The binder, a nanobody, covers a patch of a bacterial GIY-YIG domain-containing protein where a β-strand with hydrophobic side chains runs between an acidic turn and lysine-rich helices. Every structure and every effect on binding here is a computed estimate, with nothing measured.

Target sequence: MHYVYVIRDEEELYIGRTSNLRARIKSHNEGRNRSTKGHQWELIYYEAYKSPEDALKRENQLKKHGNAKRWLKERIMHSLQEDV

Starting nanobody: QVQLVESGGGLVQAGGSLRLSCAASGRTFSVNAMGWFRQAQGKEREFVATITWRRGRTYYTNSVKGRFTISRDDATNTVYLQMNSLKPEDTAIYYCAADHFIFVNDDEDEDDYDYWGQGTQVTVSS

Computed backbone of the complex, before any changes:
Amino acid sequence: MHYVYVIRDEEELYIGRTSNLRARIKSHNEGRNRSTKGHQWELIYYEAYKSPEDALKRENQLKKHGNAKRWLKERIMHSLQEDV
Amino acid sequence: QVQLVESGGGLVQAGGSLRLSCAASGRTFSVNAMGWFRQAQGKEREFVATITWRRGRTYYTNSVKGRFTISRDDATNTVYLQMNSLKPEDTAIYYCAADHFIFVNDDEDEDDYDYWGQGTQVTVSS
């Protein structure tokens, strides 16, 4: 399975794609990823795709389209309102 | 409902400085980032700078790094943009914007920001 995921800290979000959620989030929290270094991340949302191409397409959609991000924020608004 | 009011724009000679202010009011407790965009005549609105509310992390577009400084005053819910070494290319309408969360992994997109001010004109003469 291929995952498109959202992680948060207290005020920022990151969208990523991986085949191994647990390992990727550990990598982020250990500071092994340049764009996410210096944060404490919590997984708050993921989508699962059998096709790696479908996952890539969805990741690009979420990164490039404000409407896609806005609808996602609405879908997970309670996860965004919790203190981390 | 968050209201944003900009001030501090004006006319300045190249090499000069201005400080923009943006005061937030209303339901500001859910705002996690505030920043600035600008739009030159005939161009798309572009990201300038943003600051995160709780940790004070700052992000800048490349063309203003080293010249502009974004800061905040938590007591008054106000964000400032100190603009030094101004160039004619900095001439634009500057808009204050606010968002609940920002995304780390992209250029800041105006569609990500929920609240907007009406804008303040900055004109840099040569």

Numbering is sequential along each chain and follows no antibody scheme. All substitutions are in the binder, and each round is compared with the parent sequence, the best design so far.

## Round 1

Q: In CDR3, Ile102 rests against target Glu12 and pairs its backbone with target Leu13. Is p.Ile102Leu predicted to improve or spoil binding?

A: It seems to do neither, so the parent sequence stays. Leucine gives up the Glu12 contact, keeps the pairing and adds a backbone hydrogen bond to target Glu11. These changes may cancel out.

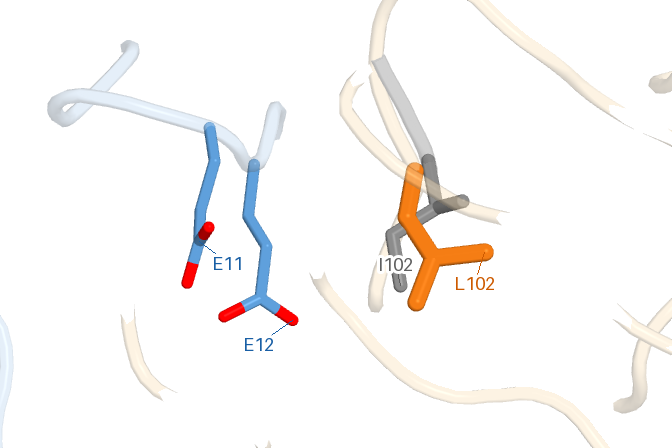
Binder p.Ile102Leu near target Glu11 and Glu12, with the old side chain gray, the new one orange and target residues blue. Here and below, any dashes link polar atoms that lie close in one sampled model; a bond that most other predictions lack is treated as absent in the text.

## Round 2

Q: CDR3's Phe101 lies against target Arg8, Glu11, Glu12, Leu13 and Leu80, while Phe103 meets target Leu13, Ile15, Lys69 and Lys73. Is p.Phe101Asp/p.Phe103Tyr expected to keep, gain or lose binding?

A: It is likely to lose binding and is dropped. No reliable complex emerges. Both substitutions bring polar groups to hydrophobic contacts, and either could be responsible.

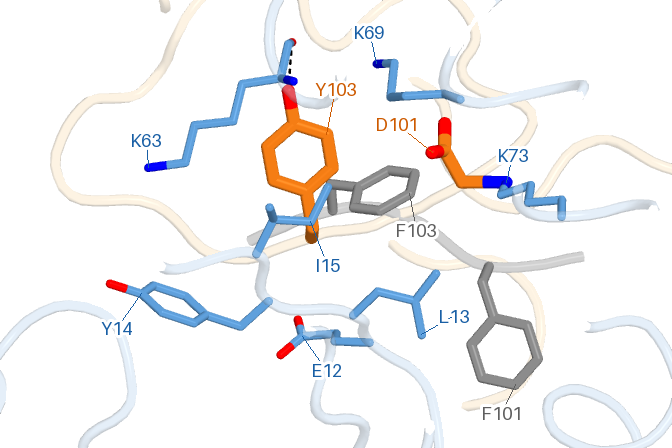
p.Phe101Asp/p.Phe103Tyr, with target Leu13, Ile15, Lys69 and Lys73.

## Round 3

Q: Arg54 in CDR2 touches target Glu10 and Glu11, and Phe101 covers target Leu13 and Leu80. Should p.Arg54Asn/p.Phe101His go forward into affinity maturation?

A: No; it is predicted to undermine binding. The binder's placement becomes uncertain. Losing a positive charge beside the acidic turn could hurt, as could a smaller, more polar ring against the leucines.

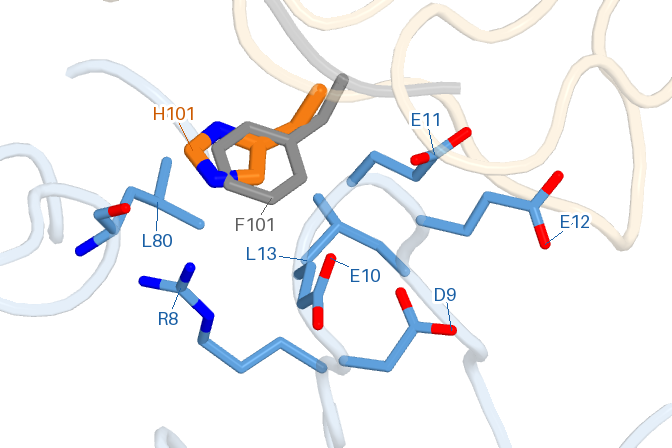
p.Phe101His, with target Arg8, Glu11, Leu13 and Leu80.

## Round 4

Q: CDR2's Arg57 forms salt bridges with target Asp9 and Glu12 and hydrogen-bonds to target Gly38 and His39. CDR3's Asn105 touches target Tyr14 and bonds to the target's Ile15 backbone. Does p.Arg57Tyr/p.Asn105Leu strengthen or weaken the modelled complex?

A: It weakens it and is set aside. No dependable pose remains to inspect, but tyrosine cannot form salt bridges and leucine's side chain cannot hydrogen-bond.

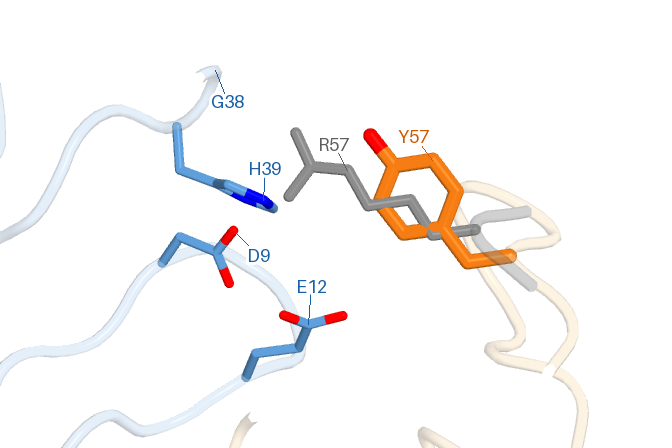
p.Arg57Tyr, with target Asp9, Glu12, Gly38 and His39.

## Round 5

Q: In CDR3, Asp99 makes a salt bridge with target Lys73, and Val104 touches target Glu12 while pairing with the target's Leu13 backbone. Does p.Asp99Val/p.Val104Ile tend to improve or spoil predicted binding?

A: It tends to improve it and becomes the parent sequence. Val99 only grazes Lys73, while Ile104 keeps valine's contacts and also reaches target Tyr14 and Trp41. The extra hydrophobic contact may outweigh an exposed salt bridge, though neither substitution is tested alone.

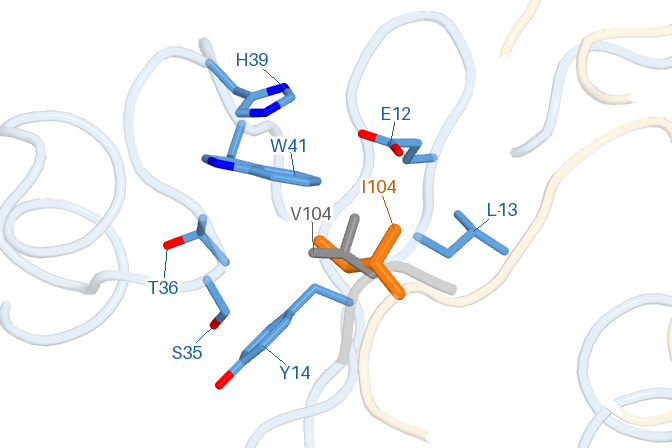
p.Val104Ile, with target Glu12, Leu13, Tyr14 and Trp41.

## Round 6

Q: Asn32 in CDR1 sits against target Glu11, and Phe103 lies among target Leu13, Ile15, Lys69 and Lys73. Is p.Asn32Gln/p.Phe103Trp expected to keep, gain or lose binding?

A: It is likely to lose a great deal and is discarded. The complex cannot be modelled with confidence. Both side chains grow, so crowding at either site is plausible.

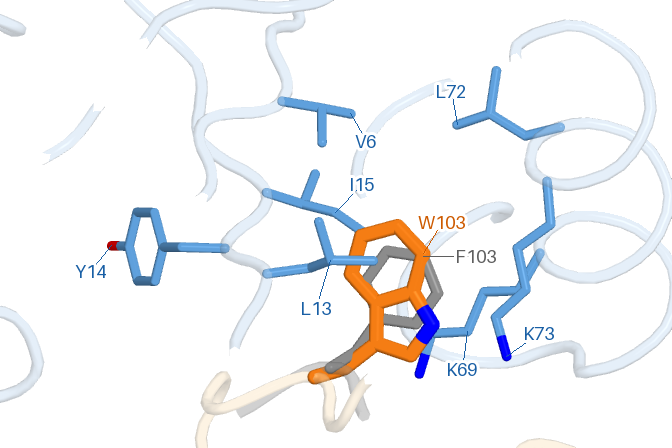
p.Phe103Trp, with target Leu13, Ile15, Lys69 and Lys73.

## Round 7

Q: In the parent sequence, CDR3's Asp106 just brushes target Lys63. Should p.Asp106Thr go forward into affinity maturation?

A: Yes; it is predicted to boost binding and joins the parent sequence. Threonine nestles against target Ile15, Lys63 and Lys69, hydrogen-bonding to Lys69. Binder Asp107 gains backbone hydrogen bonds with those lysines, although some contacts with the acidic turn fade. Threonine's methyl and hydroxyl probably suit this partly hydrophobic spot better than a carboxylate.

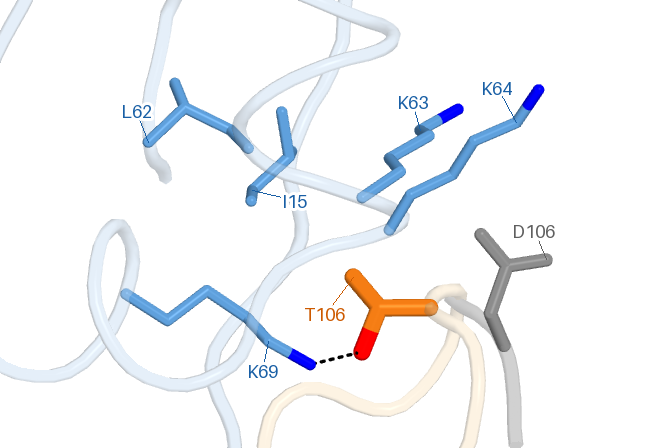
p.Asp106Thr, with target Ile15, Lys63 and Lys69.

## Round 8

Q: Phe101 contacts target Arg8, Glu11, Leu13 and Leu80, and its backbone bonds to target Lys73. Does p.Phe101Lys strengthen or weaken the modelled complex?

A: It weakens it sharply and is not kept. No trustworthy pose is found. This lone substitution suggests that the hydrophobic ring matters, consistent with the aspartate and histidine variants.

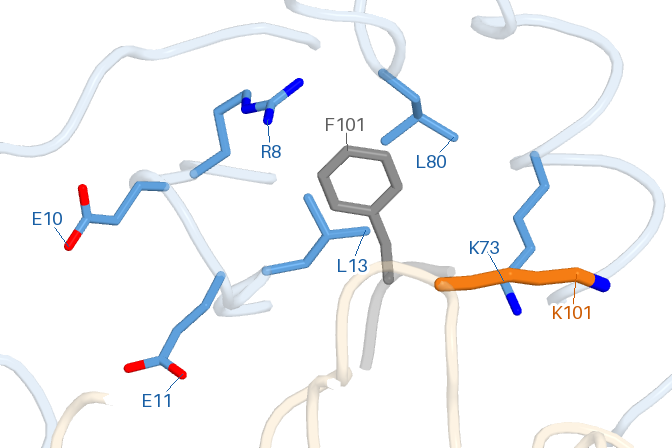
p.Phe101Lys, with target Arg8, Leu13, Lys73 and Leu80.

## Round 9

Q: Asn32 rests against target Glu11. Is p.Asn32Glu predicted to improve or spoil binding?

A: It is predicted to spoil it badly, so the parent sequence stands. With no convincing complex, the cause is uncertain. Glutamate is as long as the glutamine of round 6, and that reach may crowd the site or push its charge too near Glu11.

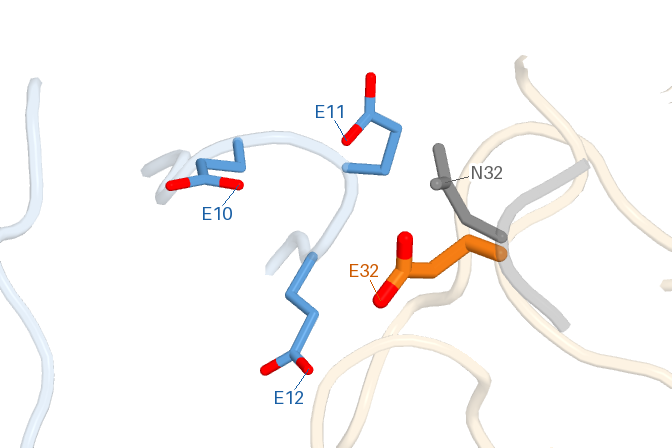
p.Asn32Glu, with target Glu10, Glu11 and Glu12.

## Round 10

Q: Phe103 spans target Leu13, Ile15, Lys69 and Lys73, and CDR3's Asp107 bonds through its backbone to target Lys63 and Lys69. Is p.Phe103Lys/p.Asp107Phe expected to keep, gain or lose binding?

A: It is likely to lose heavily and is left behind. The binding mode is unresolved. Placing lysine among the target's lysines and removing a nearby acid could each be costly.

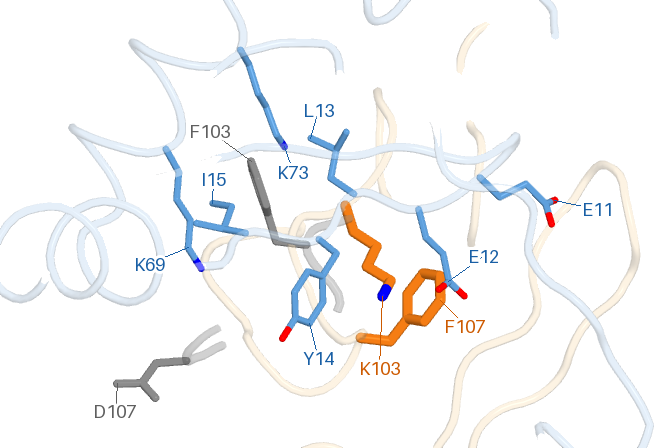
p.Phe103Lys/p.Asp107Phe, with target Leu13, Ile15, Lys69 and Lys73.

## Round 11

Q: Phe101 covers target Leu13 and Leu80, while Asn105 touches target Tyr14 and bonds to the target's Ile15 backbone. Should p.Phe101Asp/p.Asn105Tyr go forward into affinity maturation?

A: No; it is predicted to undermine binding severely. The binder finds no well-defined position. Losing the ring at 101 could suffice, given round 8, so tyrosine's share is unknown.

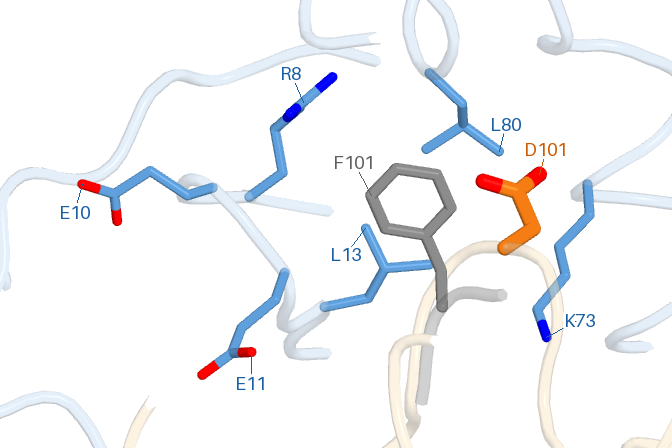
p.Phe101Asp laid onto the parent sequence's pose, with target Arg8, Leu13 and Leu80.

## Round 12

Q: CDR2's Arg55 forms salt bridges with target Asp9, Glu10 and Glu12 and contacts target Glu11 and His39. CDR3's Asp111 meets target Gly66, Asn67 and Arg70. Does p.Arg55Pro/p.Asp111Arg strengthen or weaken the modelled complex?

A: It does neither, and the parent sequence stays. Pro55 retains only His39, while Arg111 touches Gly66 and hydrogen-bonds to Asn67. Binder Arg54 picks up a salt bridge with Glu10, perhaps offsetting the loss.

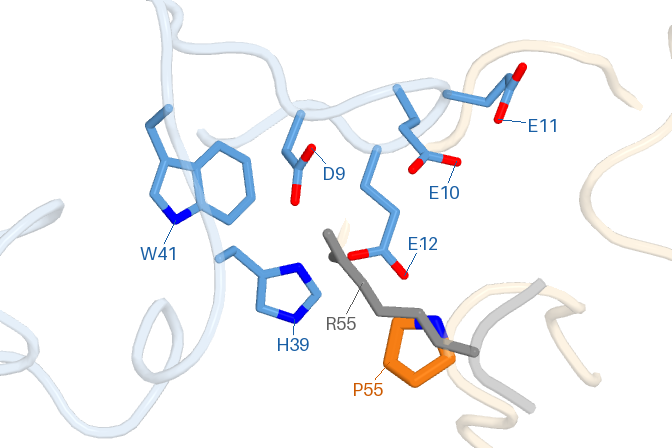
p.Arg55Pro, with target Asp9, Glu10, Glu12 and His39.

## Round 13

Q: Asn32 touches target Glu11, and Ile102 pairs with the target's Leu13 backbone. Does p.Asn32Asp/p.Ile102Leu tend to improve or spoil predicted binding?

A: It tends to improve it greatly and becomes the parent sequence. Asp32 stays against Glu11, and Leu102 adds a backbone hydrogen bond to that residue. CDR2 contacts shift too, with binder Thr52 regaining its packing against Glu11.

Leucine alone made little difference in round 1, but in another background, so the credit cannot be assigned. Aspartate keeps asparagine's length, which may distinguish it from glutamate. The contacts do not explain so large a gain.

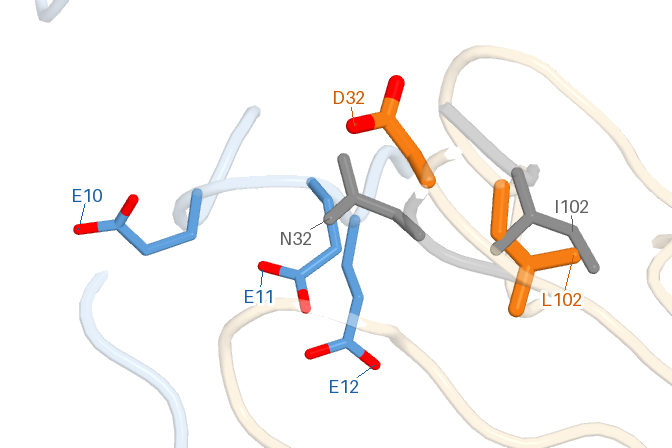
p.Asn32Asp/p.Ile102Leu, with target Glu10, Glu11 and Glu12.

## Round 14

Q: Val31 in CDR1 has no persistent contact with the target. Is p.Val31Ile expected to keep, gain or lose binding?

A: It is likely to lose binding and is dropped. Isoleucine makes no lasting contact either, while binder Phe103 loses touch with target Val6. Any effect is presumably indirect.

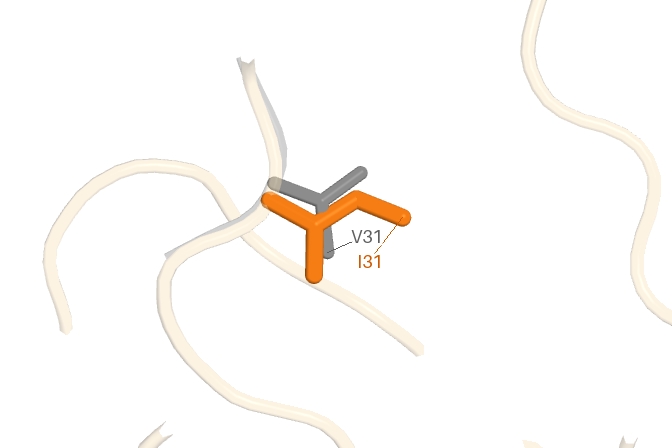
p.Val31Ile, with no target residue close enough to draw.

## Round 15

Q: Arg57 forms salt bridges with target Asp9 and Glu12 and reaches target Gly38 and His39. Nearby Tyr59 hydrogen-bonds to Glu12. Should p.Arg57Ser/p.Tyr59Trp go forward into affinity maturation?

A: No; it is predicted to undermine binding substantially. Ser57 manages only a hydrogen bond to Glu12, which Trp59 scarcely reaches. The lost salt bridges are a likely cause, echoing round 4, but tyrosine's missing hydroxyl may also count.

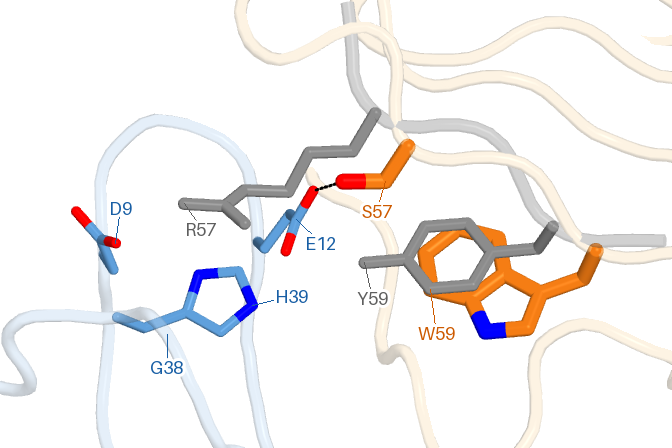
p.Arg57Ser/p.Tyr59Trp, with target Asp9, Glu12, Gly38 and His39.

## Round 16

Q: Arg55 now forms a salt bridge with target Asp9 and touches target Glu10 and Glu11. Ile104 lies against target Glu12 and Trp41. Does p.Arg55Thr/p.Ile104Leu strengthen or weaken the modelled complex?

A: It weakens it and is not retained. Thr55 hydrogen-bonds to Glu11 but loses Asp9, and Leu104 keeps Trp41 and its backbone pairing but leaves Glu12. Since position 55 accepted proline in round 12, the loss of β-branching at 104 is a tentative suspect.

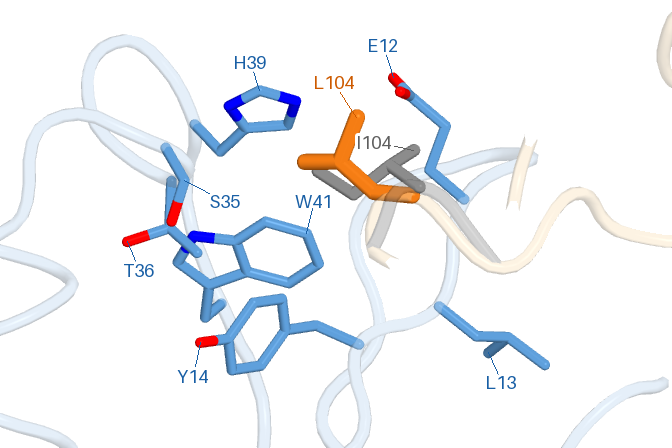
p.Ile104Leu, with target Glu12, Leu13, Tyr14 and Trp41.

## Round 17

Q: CDR2's Thr52 hydrogen-bonds to target Glu11 and touches target Glu12, while Arg55 engages target Asp9, Glu10 and Glu11. Is p.Thr52Arg/p.Arg55Lys predicted to improve or spoil binding?

A: It is predicted to spoil it markedly, so the parent sequence stands. Arg52 gains a salt bridge with Glu12 and Lys55 keeps one with Asp9, but both lose Glu11. Binder Arg57 also lets go of Asp9. The bulky new arginine may disrupt a closely fitted network.

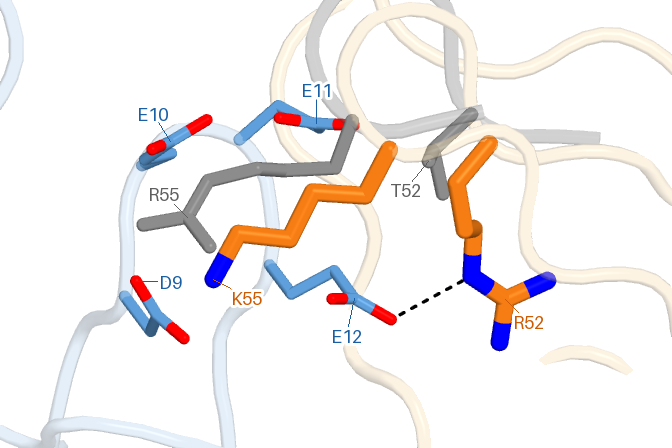
p.Thr52Arg/p.Arg55Lys, with target Asp9, Glu10, Glu11 and Glu12.

## Round 18

Q: Leu102 forms backbone hydrogen bonds with target Glu11 and Leu13. Is p.Leu102Phe expected to keep, gain or lose binding?

A: It is likely to lose much of it and is discarded. Phe102 keeps the bond to Leu13 but not to Glu11, and binder His100 releases target Lys73. The ring may distort a stretch that accommodates isoleucine or leucine.

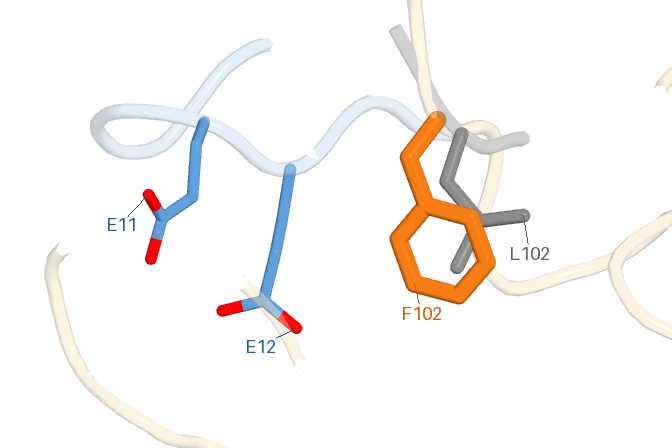
p.Leu102Phe, with target Glu11 and Glu12.

## What the target wants

The best design comes from round 13. It carries p.Asn32Asp/p.Asp99Val/p.Ile102Leu/p.Val104Ile/p.Asp106Thr and is predicted to bind far better than the starting nanobody, with a confidently modelled interface.

Final sequence: QVQLVESGGGLVQAGGSLRLSCAASGRTFSVDAMGWFRQAQGKEREFVATITWRRGRTYYTNSVKGRFTISRDDATNTVYLQMNSLKPEDTAIYYCAAVHFLFINTDEDEDDYDYWGQGTQVTVSS

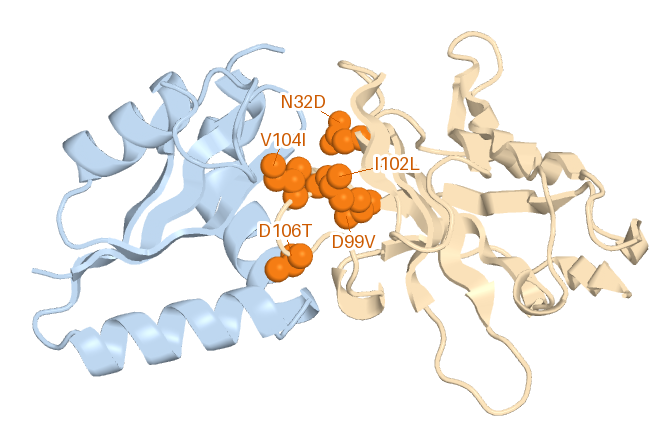
The whole final complex, with the target pale blue, the binder pale orange and side chains that differ from the start as orange spheres.

The predictions favor a CDR3 that pairs its backbone with the target strand around Leu13. Binder Phe101 and Phe103 supply hydrophobic rings against target Leu13, Ile15 and Leu80, with the evidence clearest for Phe101. Binder position 102 suits an aliphatic side chain, 104 a β-branched one reaching target Trp41, and 106 a threonine against target Lys63 and Lys69. Binder Asn105 hydrogen-bonds to the strand, while binder Asp112 and Asp114 form salt bridges with target Lys69 and Arg70.

At the target's acidic turn, the predictions favor binder Arg57 for its salt bridges, small polar Thr52, Tyr59's hydroxyl and a short side chain at 32, though much of this rests on paired substitutions. Binder position 55 looks more forgiving.

They disfavor charge at binder position 101, an aromatic ring at 102, and longer side chains at 31 and 32. A new salt bridge, finally, seems a poor trade when it comes with the loss of hydrogen bonds to target Glu11.